Substitutions in a nanobody designed against CutA

The starting design is a 123-residue nanobody modelled against the divalent-cation tolerance protein CutA from Nitrospirota, which it meets mainly through CDR2 and CDR3. All structures, and all verdicts on whether binding rises, falls or holds, are computed rather than measured.

Target sequence: MGTNSQDVWVVMVTVPNQEEADKIVDQTVGSHQAACATTIPLVHSTYWWEGKLVKDQETMVLLKTTVEKFQALQETIKKMHSYKVPEIIALPVMAGLPQYLEWVRDETH

Starting nanobody: QVQLVETGGGLVQAGGSLRLSCAASGSTFSDDDMGWFRQAPGKEREFVATIYGKNGSTYYADSVKGRFTISRDNGKNMVYLQMHSLKPEDTAIYYCAANGNPFGSHRDGFDYWGQGTQVTVSS

Co-folded model of the target and the binder:
Amino acid sequence: MGTNSQDVWVVMVTVPNQEEADKIVDQTVGSHQAACATTIPLVHSTYWWEGKLVKDQETMVLLKTTVEKFQALQETIKKMHSYKVPEIIALPVMAGLPQYLEWVRDETH
Amino acid sequence: QVQLVETGGGLVQAGGSLRLSCAASGSTFSDDDMGWFRQAPGKEREFVATIYGKNGSTYYADSVKGRFTISRDNGKNMVYLQMHSLKPEDTAIYYCAANGNPFGSHRDGFDYWGQGTQVTVSS
């Protein structure tokens, strides 16, 4: 028996703005590829590109889903995303309220 | 090498309309994300609109939503900004810009810029 929490993943996605976030959230949550999404309207990204330190303002989306849905979720986000190489990364949940985790599983099967 | 030339600026009365054009030449136009920015005297350059090369999605600054429309014609290497319901606060130099960065369309990260075209909205 492995830990049940680690099949629940938080998927982090940055998008250019709230409008794109809303479209992606509506599609992915609406199709049960994710149980829910939390949007952070403004985040600041800093990274190197072609020898320059780039600074940008973006919107962050945190999608709660399961490992079984991740591949489909990633393909949907990639298809809808305006960036050519979007940030889509998953973090396994190490612990959580059991009723909440079970709800995530129920909404993504 | 991308070169961008804006046209279509001028004097217009409040409530009026104006269409800006941006001719792109040089490297591959259809893959680049394109945008319009503006700068009023004594202010920072600000984002107006973006149209993405990958999927044609468009996004606008809140101050221009519903009034301005960005579009592109890849066959003619043209980007347009159609402006309606113009206000005196829209007065600025308008710049066309291009971005090839695959990791994002960045307000500070557009690589290529035109010389700008003046738009003046009289009350």
């Amino acid at each position: 028996m492995g830990t049940n929490s680690q099949d629940v993943w938080v998927v982090m996605v940055t998008v250019p703005n709230q409008e794109e976030a809303d479209k992606i959230v509506d599609q992915t949550v609406g199709s049960h590829q994710a149980a829910c999404a939390t949007t952070i309207p403004l985040v600041h990204s800093t990274y190197w590109w072609e020898g320059k330190l780039v600074k940008d303002q973006e919107t962050m989306v945190l999608l709660k889903t399961t490992v079984e849905k991740f591949q489909a979720l990633q393909e949907t986000i990639k298809k809808m995303h305006s960036y050519k190489v979007p940030e889509i990364i998953a973090l396994p949940v190490m612990a959580g309220l059991p009723q909440y985790l079970e709800w995530v599983r129920d909404e993504t099967h | 090498q991308v070169q961008l030339v804006e046209t279509g600026g001028g004097l217009v009365q409040a409530g009026g309309s104006l269409r800006l054009s941006c001719a792109a030449s040089g490297s591959t136009f259809s893959d680049d994300d394109m945008g319009w920015f503006r700068q009023a005297p004594g202010k920072e350059r600000e984002f107006v609109a973006t149209i993405y090369g990958k999927n044609g999605s468009t996004y606008y600054a809140d101050s221009v939503k519903g009034r301005f429309t960005i579009s592109r014609d890849n066959g003619k290497n043209m980007v347009y900004l159609q402006m309606h319901s113009l206000k005196p606060e829209d007065t600025a130099i308008y710049y066309c810009a291009a971005n090839g960065n695959p990791f994002g369309s960045h307000r500070d990260g557009f690589d290529y810029w035109g010389q700008g075209t003046q738009v003046t909205v009289s009350s």

Numbering is sequential along each chain, with no antibody scheme, and residues belong to the nanobody unless assigned to CutA or the target. In CDR2, Tyr52 and Tyr59 lie against the region around CutA Pro16 and Asn17, while Lys54 and Asn55 hydrogen-bond to target backbone where a helix ends. In CDR3, Pro102 pairs its backbone with that of CutA Lys84 and Val85, and joins Asn101 and Phe103 around the target's Trp49.

Round 1 changes His106 to Trp, Asp108 to Asn and Gly109 to Ala. Predicted binding improves, and this design becomes the parent, the running best on which further substitutions are made. His106 hydrogen-bonded to CutA Tyr47 and Asp56, whereas the tryptophan rests against the target's Pro16 and Asn17. Positions 108 and 109 only graze the surface. A broad indole suits a proline ring, but no single substitution can be given the credit.

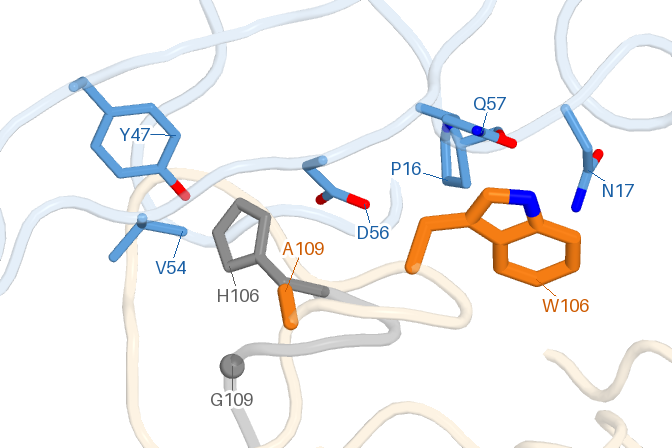
His106 to Trp and Gly109 to Ala, with old side chains gray, new ones orange, and CutA residues including Pro16, Asn17, Tyr47 and Asp56 blue. Only one of the repeated predictions is pictured each time, with dashes for its possible hydrogen bonds; the description keeps to bonds found in a majority of the models.

Round 2 combines Lys54 to Glu, Pro102 to Ser and Trp106 to Met, and ranks far worse. The variant cannot be placed reliably, so only the old contacts offer clues. Lys54 donated hydrogen bonds to the backbone of CutA Lys78, His81 and Tyr83, which a carboxylate cannot do, and the rings at 102 and 106 both lay against the target. Any of these losses could matter.

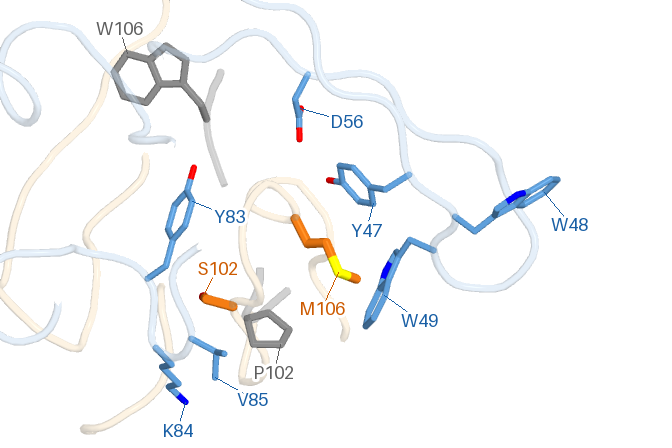
Pro102 to Ser and Trp106 to Met, with CutA Trp49, Tyr83, Lys84 and Val85.

Round 3, Tyr52 to Thr with Asn101 to Tyr and Arg107 to Gln, scores far below the parent. Its binding geometry is also uncertain. In the parent, Tyr52 covers CutA Pro16, Ser82 and Tyr83, while Asn101 and Arg107 hydrogen-bond to the target's Tyr47 and Gln57 respectively. Threonine may be too small at 52, or tyrosine too bulky at 101.

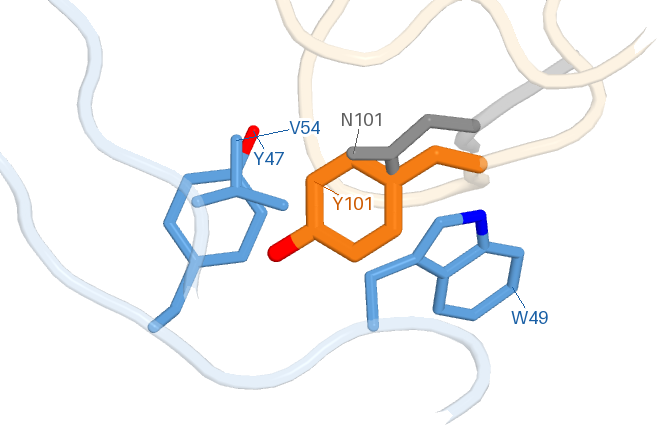
Asn101 to Tyr, with CutA Tyr47, Trp49 and Val54.

In round 4, Asp31 to Asn sharply reduces predicted binding. Both residues hydrogen-bond to CutA Lys84 through their backbone, so the contacts do not explain the drop.

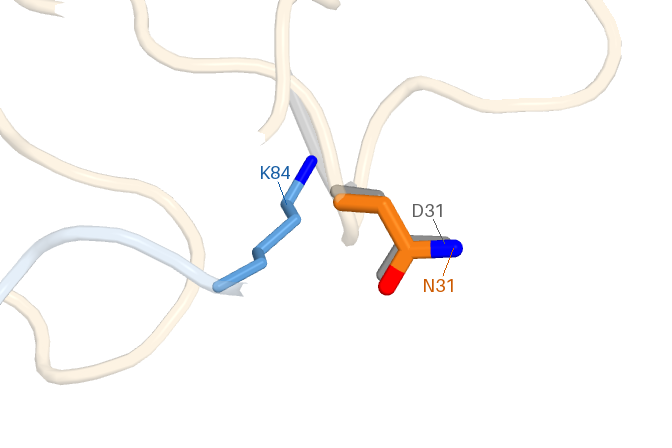
Asp31 to Asn, with CutA Lys84.

Round 5 takes Asn101 to Gln, Asn108 to Val and Asp111 to Tyr, and the result ranks far worse. No dependable model of the complex emerges. Asn108 and Asp111 were peripheral, whereas Asn101 bonded to CutA Tyr47 and leaned on the target's Trp49. A longer amide might fit poorly there, though its effect is not isolated.

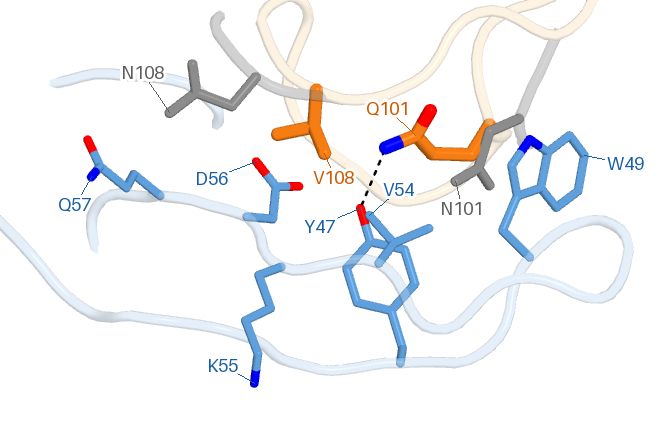
Asn101 to Gln and Asn108 to Val, with CutA Tyr47, Trp49, Lys55 and Gln57.

Round 6 changes Gly53 to Glu, which scores above the parent and replaces it. The glycine had no lasting contact, but the glutamate forms a salt bridge with CutA Lys84, and Asp33 gains one with the same lysine. Surrounding that positive charge with carboxylates probably accounts for the gain.

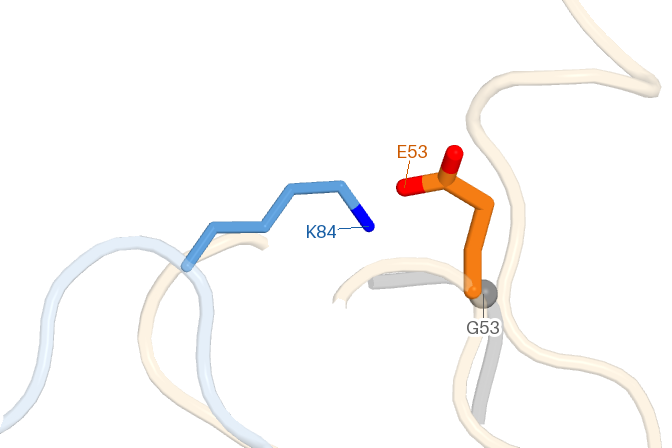
Gly53 to Glu, with CutA Lys84.

With Trp106 to Asn in round 7, predicted binding is reduced, so tryptophan stays. The asparagine sits against CutA Asp56 and bonds to the backbone of the target's Gln57, giving up the contact with CutA Pro16 and Asn17. A small polar group apparently cannot make up for the surface that the indole covers.

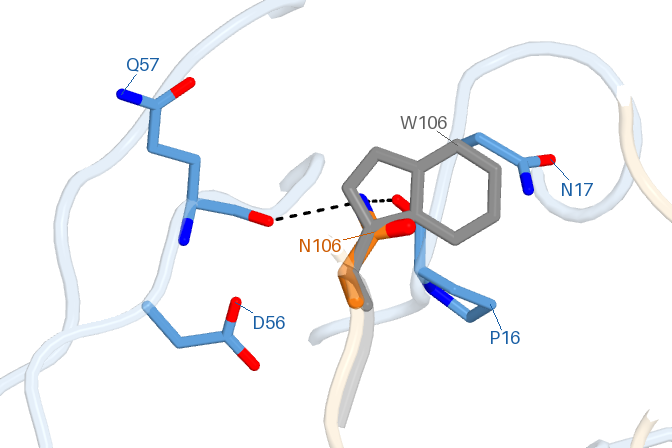
Trp106 to Asn, with CutA Pro16, Asn17, Asp56 and Gln57.

Round 8, Ser105 to Thr, leaves predicted binding essentially unchanged and is not kept. Either residue only brushes CutA Asp56 and Tyr83, so the extra methyl group seems to have little to act on.

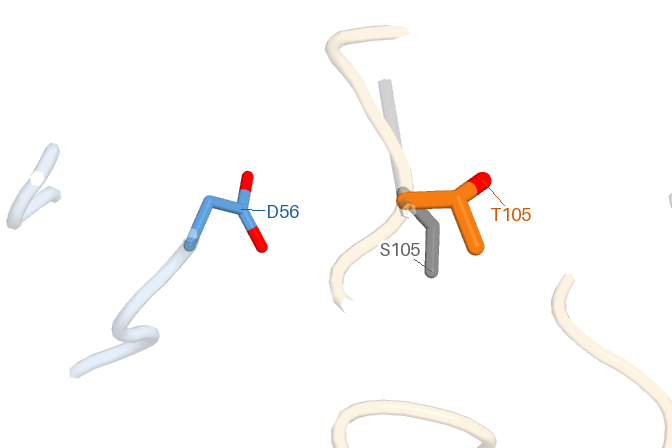
Ser105 to Thr, with CutA Asp56.

Round 9 changes Gly100 to Thr and ranks about level with the parent, which stands. Position 100 stays at the fringe of CutA Trp49. Lys54 no longer rests on the target's Lys84, and the Gly104 backbone loses its bond to CutA Tyr47, at no evident net cost.

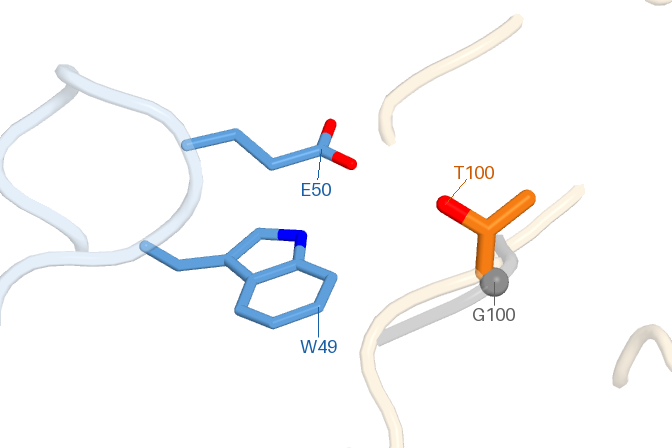
Gly100 to Thr, with CutA Trp49 and Glu50.

Round 10 brings together Asp31 to Tyr, Asn101 to Ile and Ser105 to Thr, and predicted binding is greatly reduced. Tyr31 keeps the backbone bond to CutA Lys84, and Thr105 gains a hydrogen bond to CutA Asp56. Ile101 touches the target's Trp49 and Val54 but cannot bond to its Tyr47. Gly104 also loses that tyrosine, and CutA Val85 now meets Pro102 instead of Phe103. Since Thr105 alone was neutral, position 31 or 101 is the likelier cause.

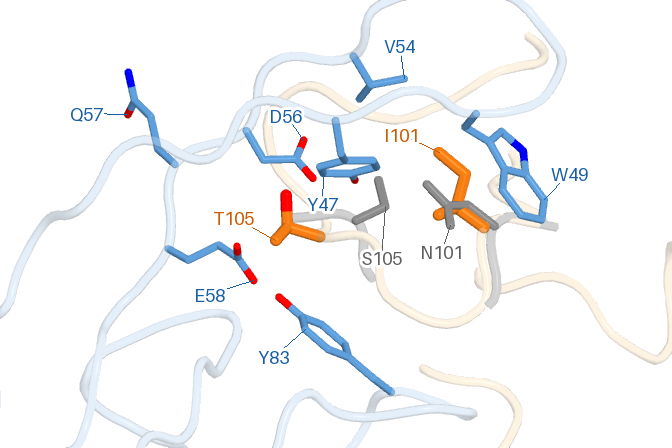
Asn101 to Ile and Ser105 to Thr, with CutA Tyr47, Trp49, Val54 and Asp56.

In round 11, Pro102 to Glu scores far below the parent. Proline nestled against CutA Trp49 and Lys84 and made backbone bonds to the target's Lys84 and Val85, while glutamate holds no persistent contact. Asn101 and Gly104 also release CutA Tyr47, and Trp106 leaves CutA Pro16. These spreading losses suggest that the rigid proline shapes CDR3 for its neighbours.

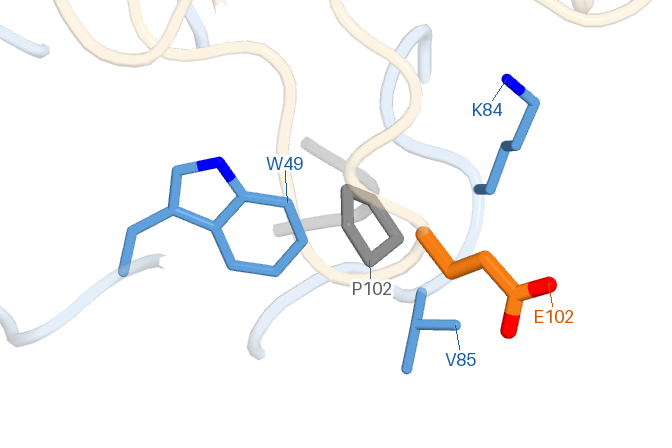
Pro102 to Glu, with CutA Trp49, Lys84 and Val85.

Round 12, Arg107 to Tyr, ranks about the same and is not adopted. Both side chains merely skim CutA Asp56, which may be why such different chemistry is tolerated, even though Trp106 loses touch with the target's Asn17.

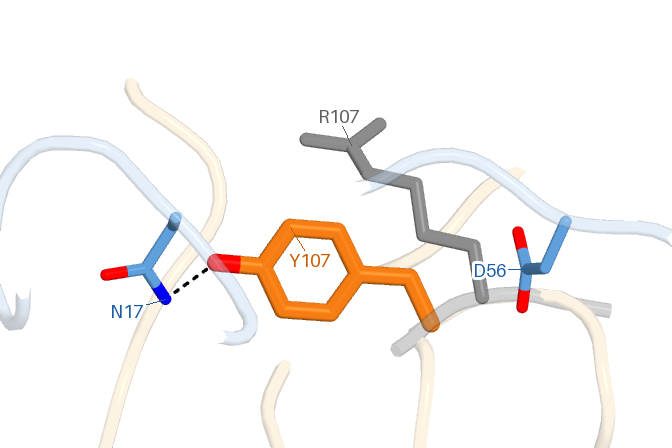
Arg107 to Tyr, with CutA Asn17 and Asp56.

Round 13 changes Gly100 to Thr, Phe103 to Arg and Ser105 to Thr. It ranks better and becomes the parent. Phe103 lay against CutA Trp49 and Val85, whereas the arginine runs along the target's Tyr47, hydrogen-bonds to its Ser45 and forms salt bridges with its Asp56 and Glu58. Thr105 also bonds to CutA Asp56, and Thr100 remains marginal. Nearby, Asn101 and Gly104 give up their bonds to CutA Tyr47, and the Trp106 backbone switches from the target's Asp56 to its Tyr83. Each threonine was neutral alone, so arginine meeting an acidic patch is the probable driver, although the three may cooperate.

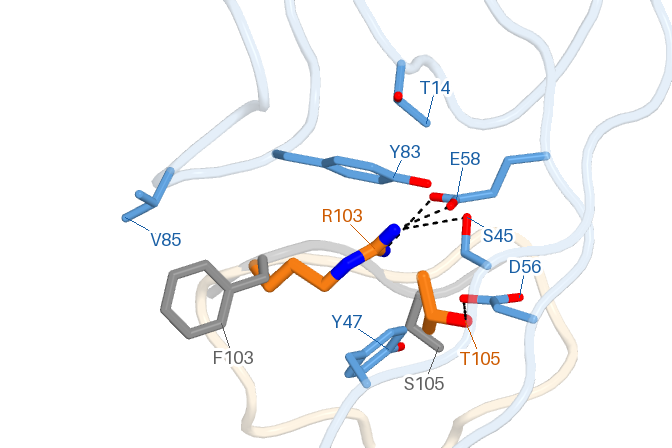
Phe103 to Arg and Ser105 to Thr, with CutA Ser45, Tyr47, Asp56, Glu58 and Val85.

Round 14 takes Asn101 to Phe, Thr105 to Ile and Asn108 to Asp, and predicted binding falls steeply. Phe101 reaches CutA Val54 as well as Trp49, but Ile105 has no hydroxyl for the target's Asp56. Position 108 leaves CutA Asp56 and Gln57 for a backbone bond to its Lys52, and Glu53 loses its salt bridge. Bulk at 101, the missing hydroxyl or repulsion between aspartates could each contribute.

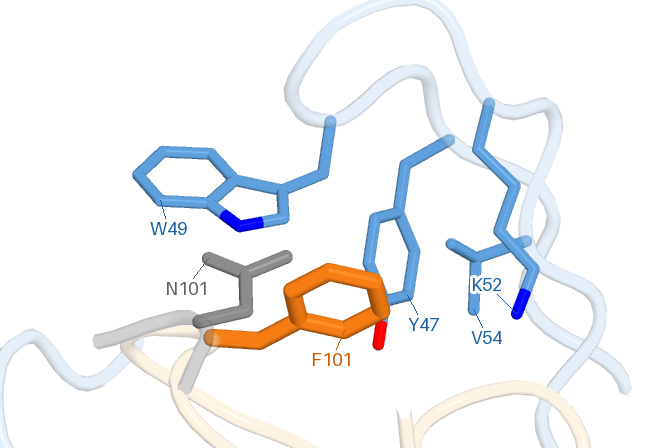
Asn101 to Phe, with CutA Tyr47, Trp49, Lys52 and Val54.

In round 15, Gly104 to Lys ranks far worse. The glycine sat lightly beside CutA Tyr47, Asp56 and Tyr83, and the lysine keeps only a glancing contact with the last. Arg103 loses its links to the target's Ser45 and Asp56, suggesting that a long, positive neighbour pushes it aside or changes the turn of the loop.

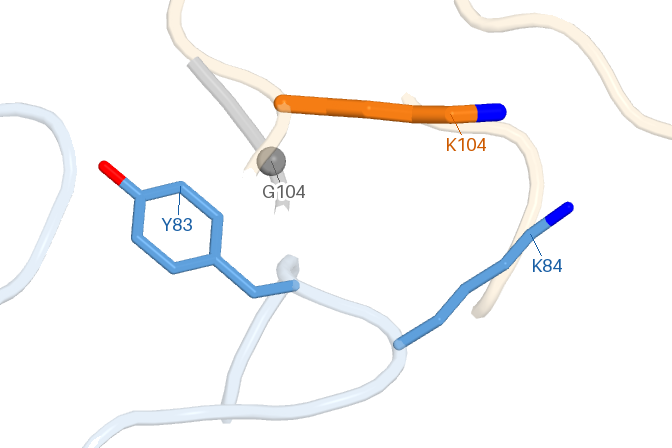
Gly104 to Lys, with CutA Tyr83 and Lys84.

Round 16, Asp31 to Ser, scores roughly level, and the parent is retained. The backbone bond to CutA Lys84 persists. In this parent, at least, position 31 seems not to need a negative charge, leaving the earlier asparagine result unexplained.

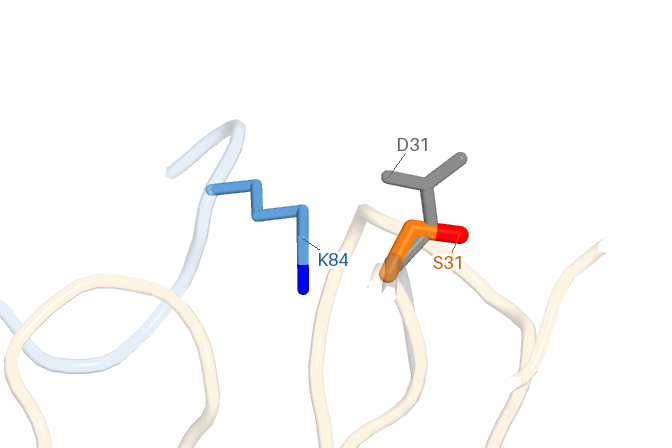
Asp31 to Ser, with CutA Lys84.

The best design overall comes from round 13. It ranks far better than the start, has a confidently predicted interface, and carries Gly53 to Glu, Gly100 to Thr, Phe103 to Arg, Ser105 to Thr, His106 to Trp, Asp108 to Asn and Gly109 to Ala.

Final nanobody: QVQLVETGGGLVQAGGSLRLSCAASGSTFSDDDMGWFRQAPGKEREFVATIYEKNGSTYYADSVKGRFTISRDNGKNMVYLQMHSLKPEDTAIYYCAANTNPRGTWRNAFDYWGQGTQVTVSS

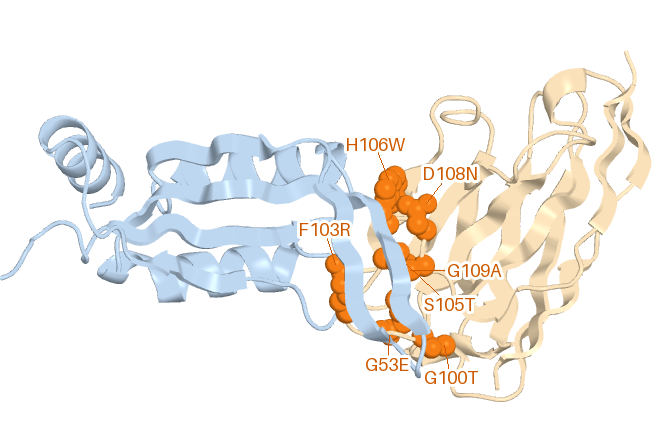
The whole final complex, with CutA pale blue, the nanobody pale orange, and side chains that differ from the start as orange spheres.

The predictions favor a binder that complements both charges on this face of CutA: carboxylates at 33 and 53 for the target's Lys84, and arginine at 103 for its Asp56 and Glu58. They also favor proline at 102 against CutA Trp49 and a large aromatic at 106 over CutA Pro16 and Asn17. Tyr52, Lys54, Asn55 and Tyr59 supply aromatic contact and hydrogen bonds from CDR2, though none was tested alone. Positions 100, 105 and 107 show some latitude, while 31 is erratic. The predictions argue against glutamate at 102 and against lysine in place of Gly104. Larger residues in place of Asn101 also deserve caution, since every design carrying one ranks far worse, although always alongside other substitutions.